The target is a NIPSNAP domain-containing protein from Actinomycetes.

Target sequence: MFYEIRRYRTWPGMRDEWVEYMEGTVIPYMTGHGMAVVASLIDAEDPDGYLTMRRFASEAQHERVYAAVYETDRWKNEIYPMVEKLLDLDAVTVTRAAPTPHSPQP

Starting minibinder sequence: MTIEEAVKELREAILSSPVDEDGYADVKFSADVNGNYFTMLVKALPDEVTDEELKSEISWYLV

Predicted complex (target, then binder):
Amino acid sequence: MFYEIRRYRTWPGMRDEWVEYMEGTVIPYMTGHGMAVVASLIDAEDPDGYLTMRRFASEAQHERVYAAVYETDRWKNEIYPMVEKLLDLDAVTVTRAAPTPHSPQP
Amino acid sequence: MTIEEAVKELREAILSSPVDEDGYADVKFSADVNGNYFTMLVKALPDEVTDEELKSEISWYLV
């Protein structure tokens, strides 16, 4: 089991619209395709900062979930173009993390 | 790696792949772009696919 801890930056002034789109469309889409999205968070100090977390059971499950999410016409033609308008995709960072033996599980 | 490096590596994988009877390379490609690890399936004409097309396809997985 591992997590992806993902930090995004929105374009200036777009974070409220991003959160609405992320929570109303992107997260339901991702979870409907089998992705465990376990956090939706805004940065307390950076007004354009946003964080999310994903959980995966294995590398094999990560590969299957990524294919299910990213290889659809809806992702390519509807969702990704909207994401590109809201996020600075050059500012995305991703950290992979494993839970400790006694970690609370989100 | 950068997205530009990933595009270059994807192109190299496409160019080294056997092609089918219609000239398509069919490649399973994995990369780590700034901590974002993914695996993708790519079907492309090696002599026609542009770097901008490969960049767009990789970019789909970076969100």

All structures and binding outcomes here are computer predictions, not measurements.

## Variant 1

Q: What does Tyr61Leu do in the binder's second helix?

A: Predicted affinity is lower. Tyr61 rests against target Tyr70 and Glu71 and hydrogen-bonds to the glutamate. Leucine keeps only the Tyr70 contact, and binder Leu62 loses its backbone hydrogen bond to target Arg6. The position appears to need a polar tip that reaches Glu71.

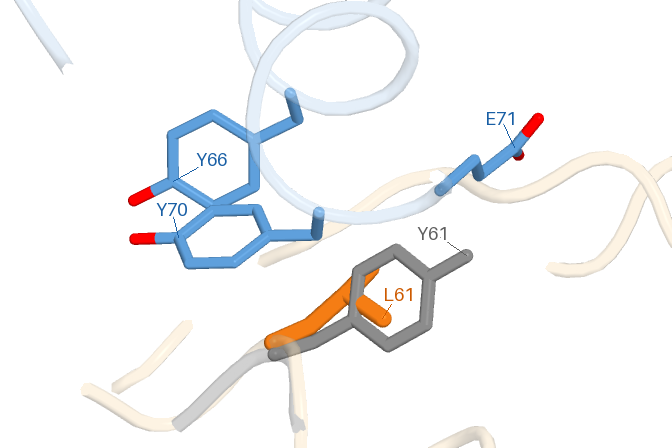
Tyr61Leu near target Tyr66, Tyr70 and Glu71, with the old side chain gray, the new one orange and target residues blue. These views use one predicted model apiece and draw its polar contacts as dashes; the text goes by what most predictions agree on, which may be fewer bonds.

## Variant 2

Q: How does Asn36Pro fare in the binder's second strand?

A: It lowers predicted affinity. Proline keeps the asparagine's contact with target Val94 and adds Arg96, but drops the hydrogen bond to Arg6. Despite a new backbone bond from binder Tyr37 to target Arg96, that loss or proline's awkward fit in a strand may dominate.

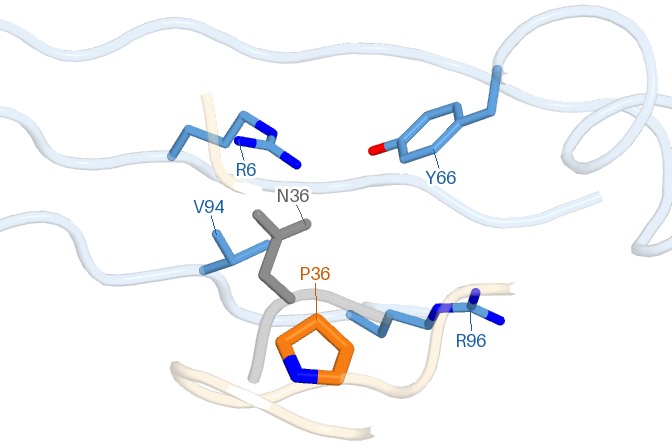
Asn36Pro with target Arg6, Tyr66, Val94 and Arg96.

## Variant 3

Q: What follows from Asn34Gln, in the loop before that strand?

A: Predicted affinity is higher, and this becomes the parent. Asn34 only grazes target Thr93 and Val94. Glutamine hydrogen-bonds to the backbone of target Leu89 and Val92, lies against Asp90 and pairs backbone to backbone with Val94. Its extra methylene seems to supply the necessary reach. Binder Ile3 also settles against target Leu89 and Asp90, and binder Asn36 gains a hydrogen bond to target Tyr66.

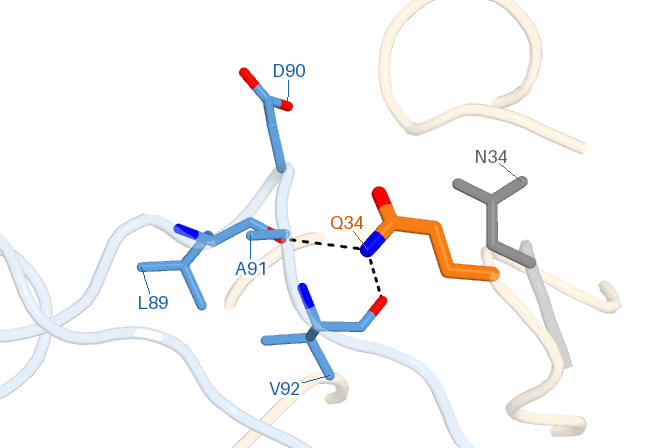
Asn34Gln with target Leu89, Asp90, Ala91 and Val92.

## Variant 4

Q: Does Tyr37Arg in the second strand make a difference?

A: Predicted affinity is about the same, so the parent stays. Tyrosine leans on target Glu59, whereas arginine lies along target Arg96. The new contact may be offset by repulsion between the positive charges.

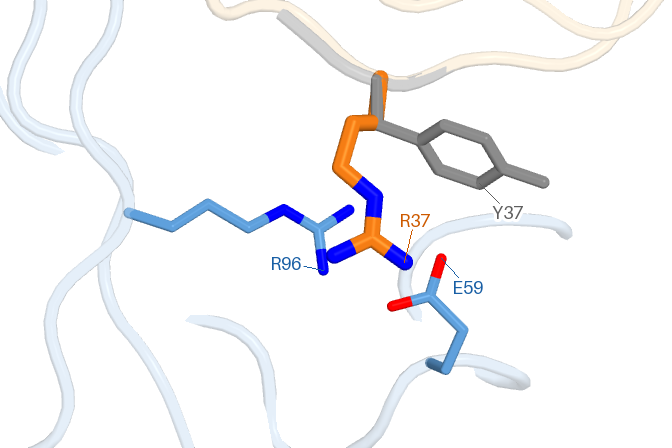
Tyr37Arg with target Glu59 and Arg96.

## Variant 5

Q: What happens with Asn36Gln?

A: The variant has lower predicted affinity. Glutamine retains the hydrogen bond to target Arg6 and the contact with Val94, but loses the bond to Tyr66. The longer side chain probably fits this spot less well.

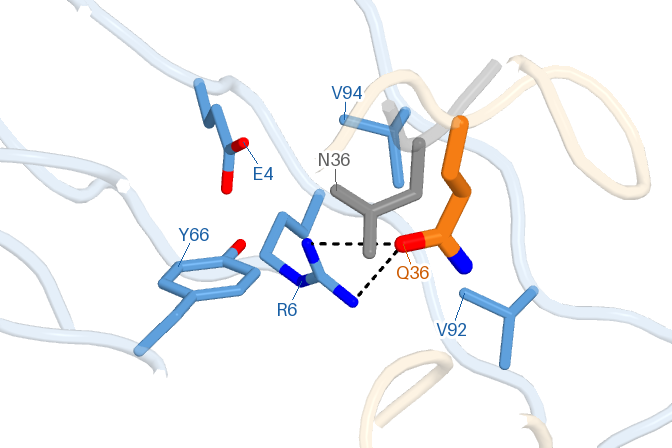
Asn36Gln with target Glu4, Arg6, Tyr66, Val92 and Val94.

## Variant 6

Q: How does Lys28Glu + Asn36Ala + Ser59Tyr compare with the parent?

A: Predicted affinity comes out lower. In the first strand, Lys28 brushes target Glu63, while glutamate finds no lasting partner. Ala36 still touches target Val94 but cannot hydrogen-bond to Arg6 or Tyr66. In the second helix, Tyr59 keeps the serine's contact with target Tyr80, reaches Leu89 and hydrogen-bonds to Asp90, while binder Ile3 loses both those last partners. No single edit can be blamed.

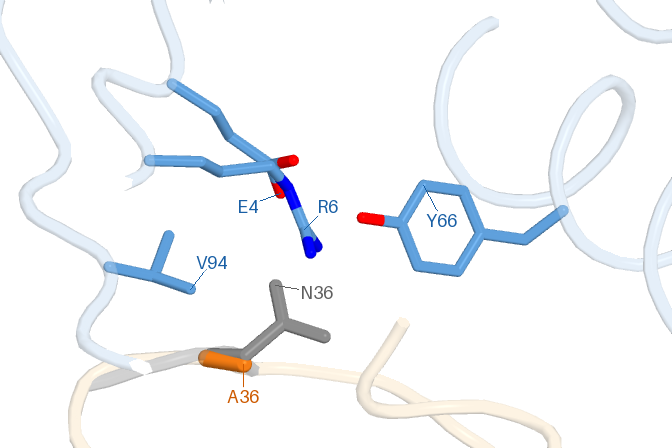
Asn36Ala with target Glu4, Arg6, Tyr66 and Val94.

## Variant 7

Q: What is the effect of Leu41Glu, farther along the second strand?

A: Predicted affinity is essentially unchanged, and the edit is not kept. Both side chains only skim target Glu71, apparently too lightly for the added negative charge to matter.

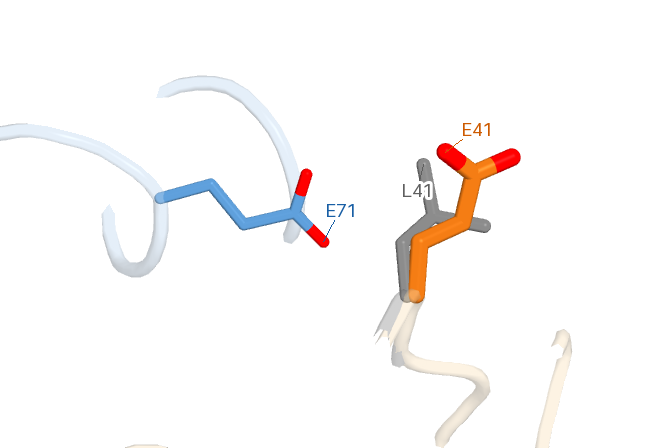
Leu41Glu with target Glu71.

## Variant 8

Q: What comes of Asn36Asp + Met40Trp + Leu62Met?

A: Together they give lower predicted affinity. Asp36 forms a salt bridge with target Arg6, but sits near the like-charged Glu4 and lacks the bond to Tyr66. In the same strand, Trp40 loses methionine's faint contact with target Glu71. In the second helix, Met62 preserves the backbone bond to target Arg6. Repulsion is a plausible cause, though the edits are not separated.

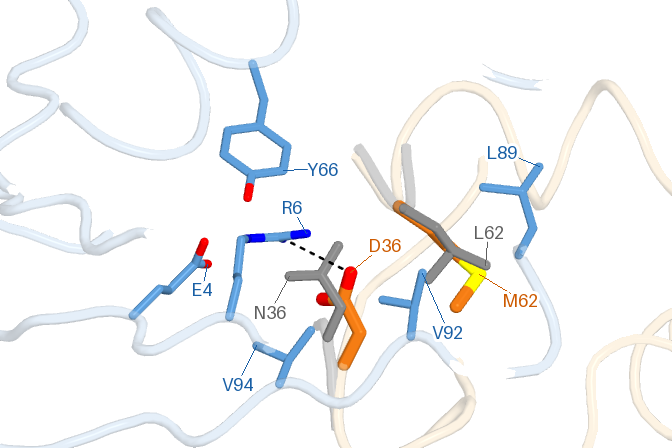
Asn36Asp and Leu62Met with target Glu4, Arg6, Tyr66, Leu89, Val92 and Val94.

## Variant 9

Q: Does Trp60Phe in the second helix change the picture?

A: Predicted affinity holds level, and the parent remains. Like tryptophan, phenylalanine nestles against target Trp75, Lys76 and Tyr80, with a backbone hydrogen bond to Trp75. Binder Glu57 gains a salt bridge to target Lys76, while binder Val63 leaves target Tyr80. The larger ring seems dispensable.

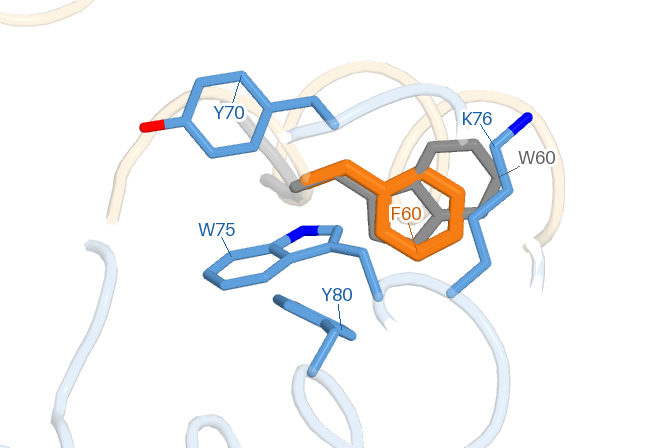
Trp60Phe with target Tyr70, Trp75, Lys76 and Tyr80.

## Variant 10

Q: What does Gly35Lys do in the loop beside binder Gln34?

A: Predicted affinity is far lower. Glycine makes only glancing contact with target Val94, yet with lysine the binder cannot be placed reliably. The loop may need a backbone bend that favors glycine, or lack room for a side chain.

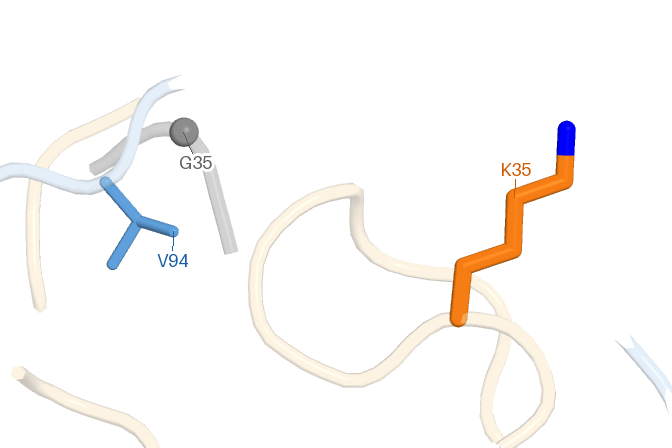
Gly35Lys overlaid on the parent's pose, with target Val94.

## Variant 11

Q: How does the binder respond to Thr39Tyr + Ser56Tyr + Tyr61Leu?

A: Its predicted affinity is much lower, with no dependable bound arrangement. In the parent, strand residue Thr39 lies loosely by target Glu63 and Glu71, and helix residue Ser56 by target Tyr80 and Glu84. Tyrosines might crowd these places, and Leu61 cannot hydrogen-bond to target Glu71 as tyrosine does. Each edit's share is unknown.

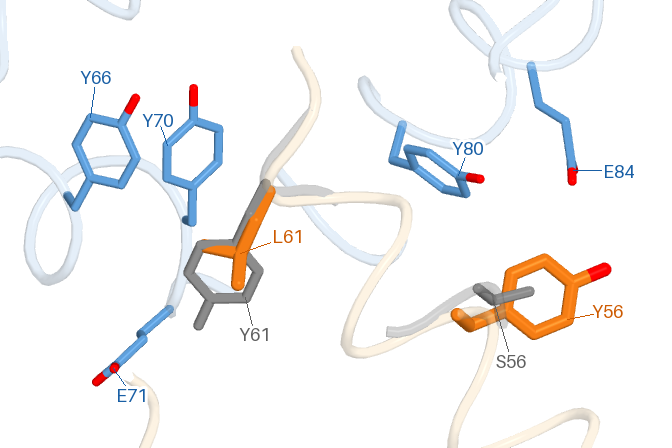
Tyr61Leu and Ser56Tyr with target Tyr66, Tyr70, Glu71, Tyr80 and Glu84.

## Variant 12

Q: What about Leu62Pro, at the end of the second helix?

A: The result is far lower predicted affinity and an uncertain placement. Leu62 hydrogen-bonds to target Arg6 through its backbone. Proline restricts that backbone and may distort the helix end, displacing the terminal binder Val63, which also grips the target.

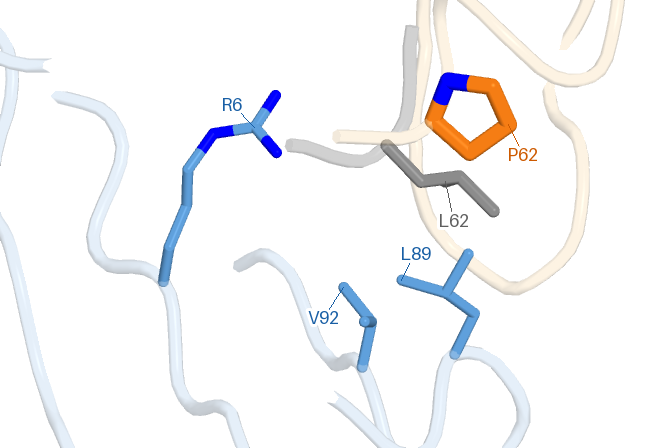
Leu62Pro with target Arg6, Leu89 and Val92.

## Variant 13

Q: Where does Phe38Asn in the second strand lead?

A: To sharply lower predicted affinity. Phe38 sits against target Tyr66, and with asparagine no convincing complex emerges. A small polar amide probably cannot replace the ring's hydrophobic surface, which may also support the binder's own fold.

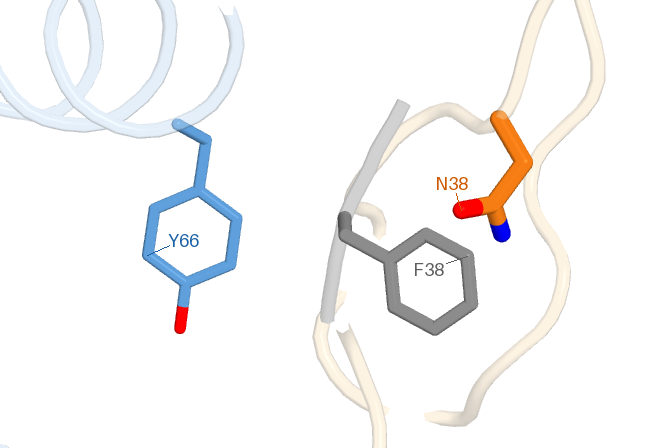
Phe38Asn overlaid on the parent's pose, with target Tyr66.

## Variant 14

Q: What is the outcome of Trp60Ser?

A: Higher predicted affinity makes this the new parent. Serine keeps the backbone bond to target Trp75 and the contact with Tyr80, but gives up tryptophan's packing against Trp75 and Lys76. Binder Tyr37 regains contact with target Arg96, and binder Ser59 shifts from target Tyr80 to Leu89. The contacts do not clearly explain the gain, though less bulk may let the helix settle.

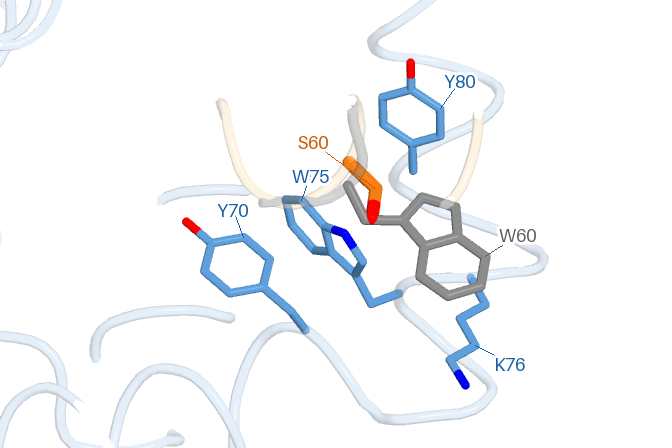
Trp60Ser with target Tyr70, Trp75, Lys76 and Tyr80.

## Variant 15

Q: What does Lys28Arg + Asn36Ser + Tyr61Arg produce?

A: Predicted affinity is higher, and all three edits pass into the parent. Arg28 maintains the salt bridge that lysine by now makes with target Glu63. Ser36 touches target Val94 without the asparagine's hydrogen bonds, so those are not indispensable. Arg61 keeps contact with target Tyr70, adds Tyr66 and a backbone bond to Arg6, and replaces the hydrogen bond to Glu71 with a salt bridge. A long, positively tipped side chain suits such aromatic and acidic surroundings, but the gain belongs to the set.

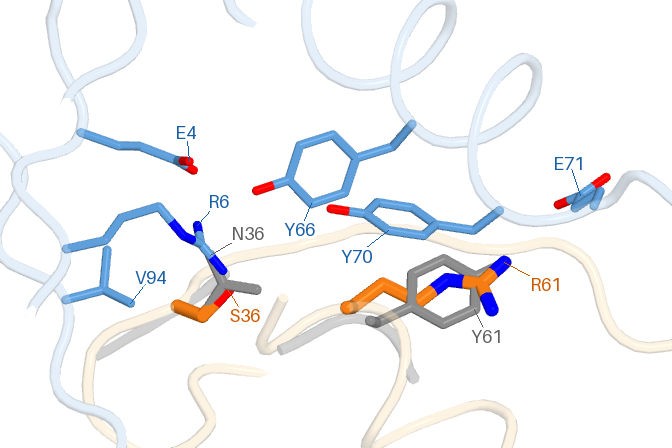
Tyr61Arg and Asn36Ser with target Glu4, Arg6, Tyr66, Tyr70, Glu71 and Val94.

## Variant 16

Q: How does Thr39Glu turn out?

A: This variant's predicted affinity is lower. Threonine now rests on target Glu63, and glutamate puts a like charge beside it. Repulsion may shift the strand, since binder Tyr37 loses its hold on target Glu59 and Arg96.

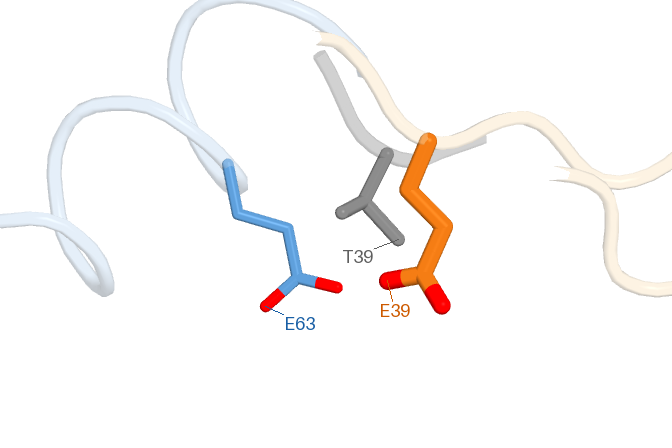
Thr39Glu with target Glu63.

## Variant 17

Q: What does Gly35Leu bring to the loop?

A: Far lower predicted affinity, and no trustworthy position for the binder. Leucine might seem a natural partner for target Val94, which glycine just grazes. With lysine faring similarly, the obstacle is probably space or backbone shape rather than charge.

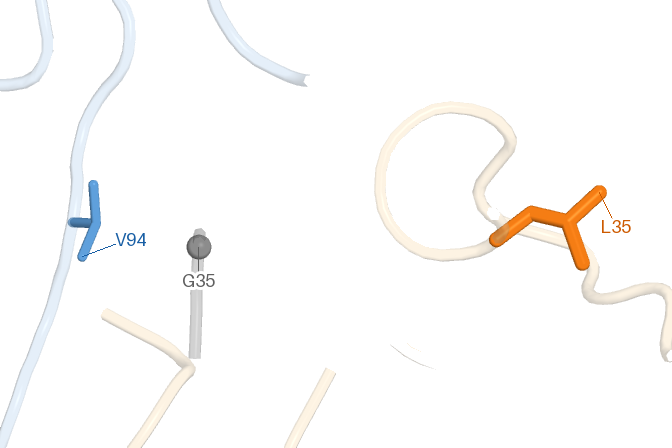
Gly35Leu overlaid on the parent's pose, with target Val94.

## Variant 18

Q: What results from Leu41Trp?

A: Predicted affinity hardly moves, so leucine stays. Tryptophan brushes target Glu63 as well as Glu71 but engages neither. As with glutamate, this peripheral position seems indifferent to the change.

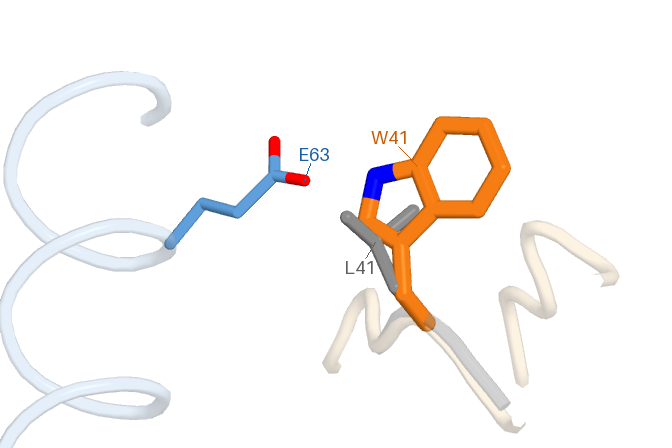
Leu41Trp with target Glu63.

## Variant 19

Q: What happens with Gln34Asn in the present parent?

A: Predicted affinity is much lower. Asparagine keeps the bonds to the backbone of target Val92 and Val94, but loses the bond to Leu89 and the contact with Asp90. More distant links also go, including the salt bridge from binder Glu57 to target Lys76. This reversal again points to the value of glutamine's reach.

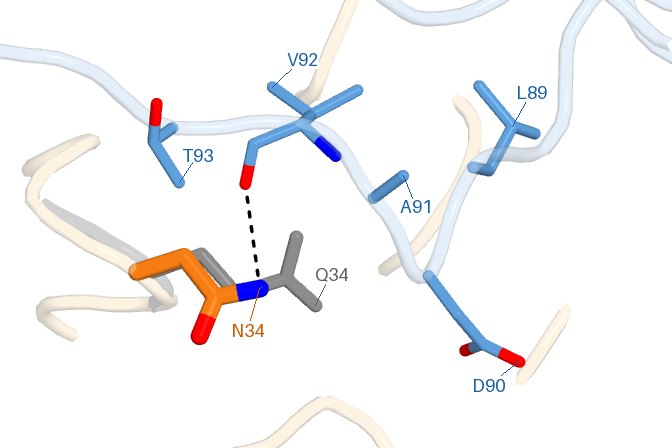
Gln34Asn with target Leu89, Asp90, Ala91, Val92 and Thr93.

## What the target wants

The best design is variant 15, carrying Lys28Arg + Asn34Gln + Asn36Ser + Trp60Ser + Tyr61Arg. Its modelled interface is confident, and its predicted affinity is far higher than the starting design's.

Final sequence: MTIEEAVKELREAILSSPVDEDGYADVRFSADVQGSYFTMLVKALPDEVTDEELKSEISSRLV

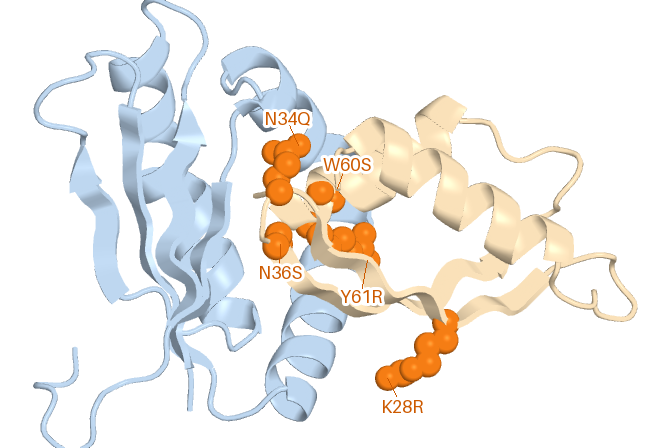
The final complex, with the target pale blue, the binder pale orange and side chains that differ from the start as orange spheres.

Along the binder's loop and second strand, the predictions favor glutamine at 34 to reach the target backbone at Leu89 and Val92, glycine at 35, and an aromatic ring at 38 against target Tyr66. Serine at 36 features in the best combination but is never tested alone. Binder position 41 tolerates both charge and bulk.

In the second helix, they favor a small serine at 60 and a long side chain at 61 that can bond to target Glu71. Arginines at binder positions 28 and 61, introduced together, pair with target Glu63 and Glu71. The binder's last residues bond through their backbone, Leu62 to target Arg6 and Val63 to target Arg54 and Tyr70, although Val63 itself is never varied.

The predictions disfavor binder edits that shorten Gln34, enlarge Gly35, remove the ring at 38, put leucine at 61, or introduce glutamine at 36 or proline at 36 or 62. They also argue against a negative charge at 39, facing target Glu63.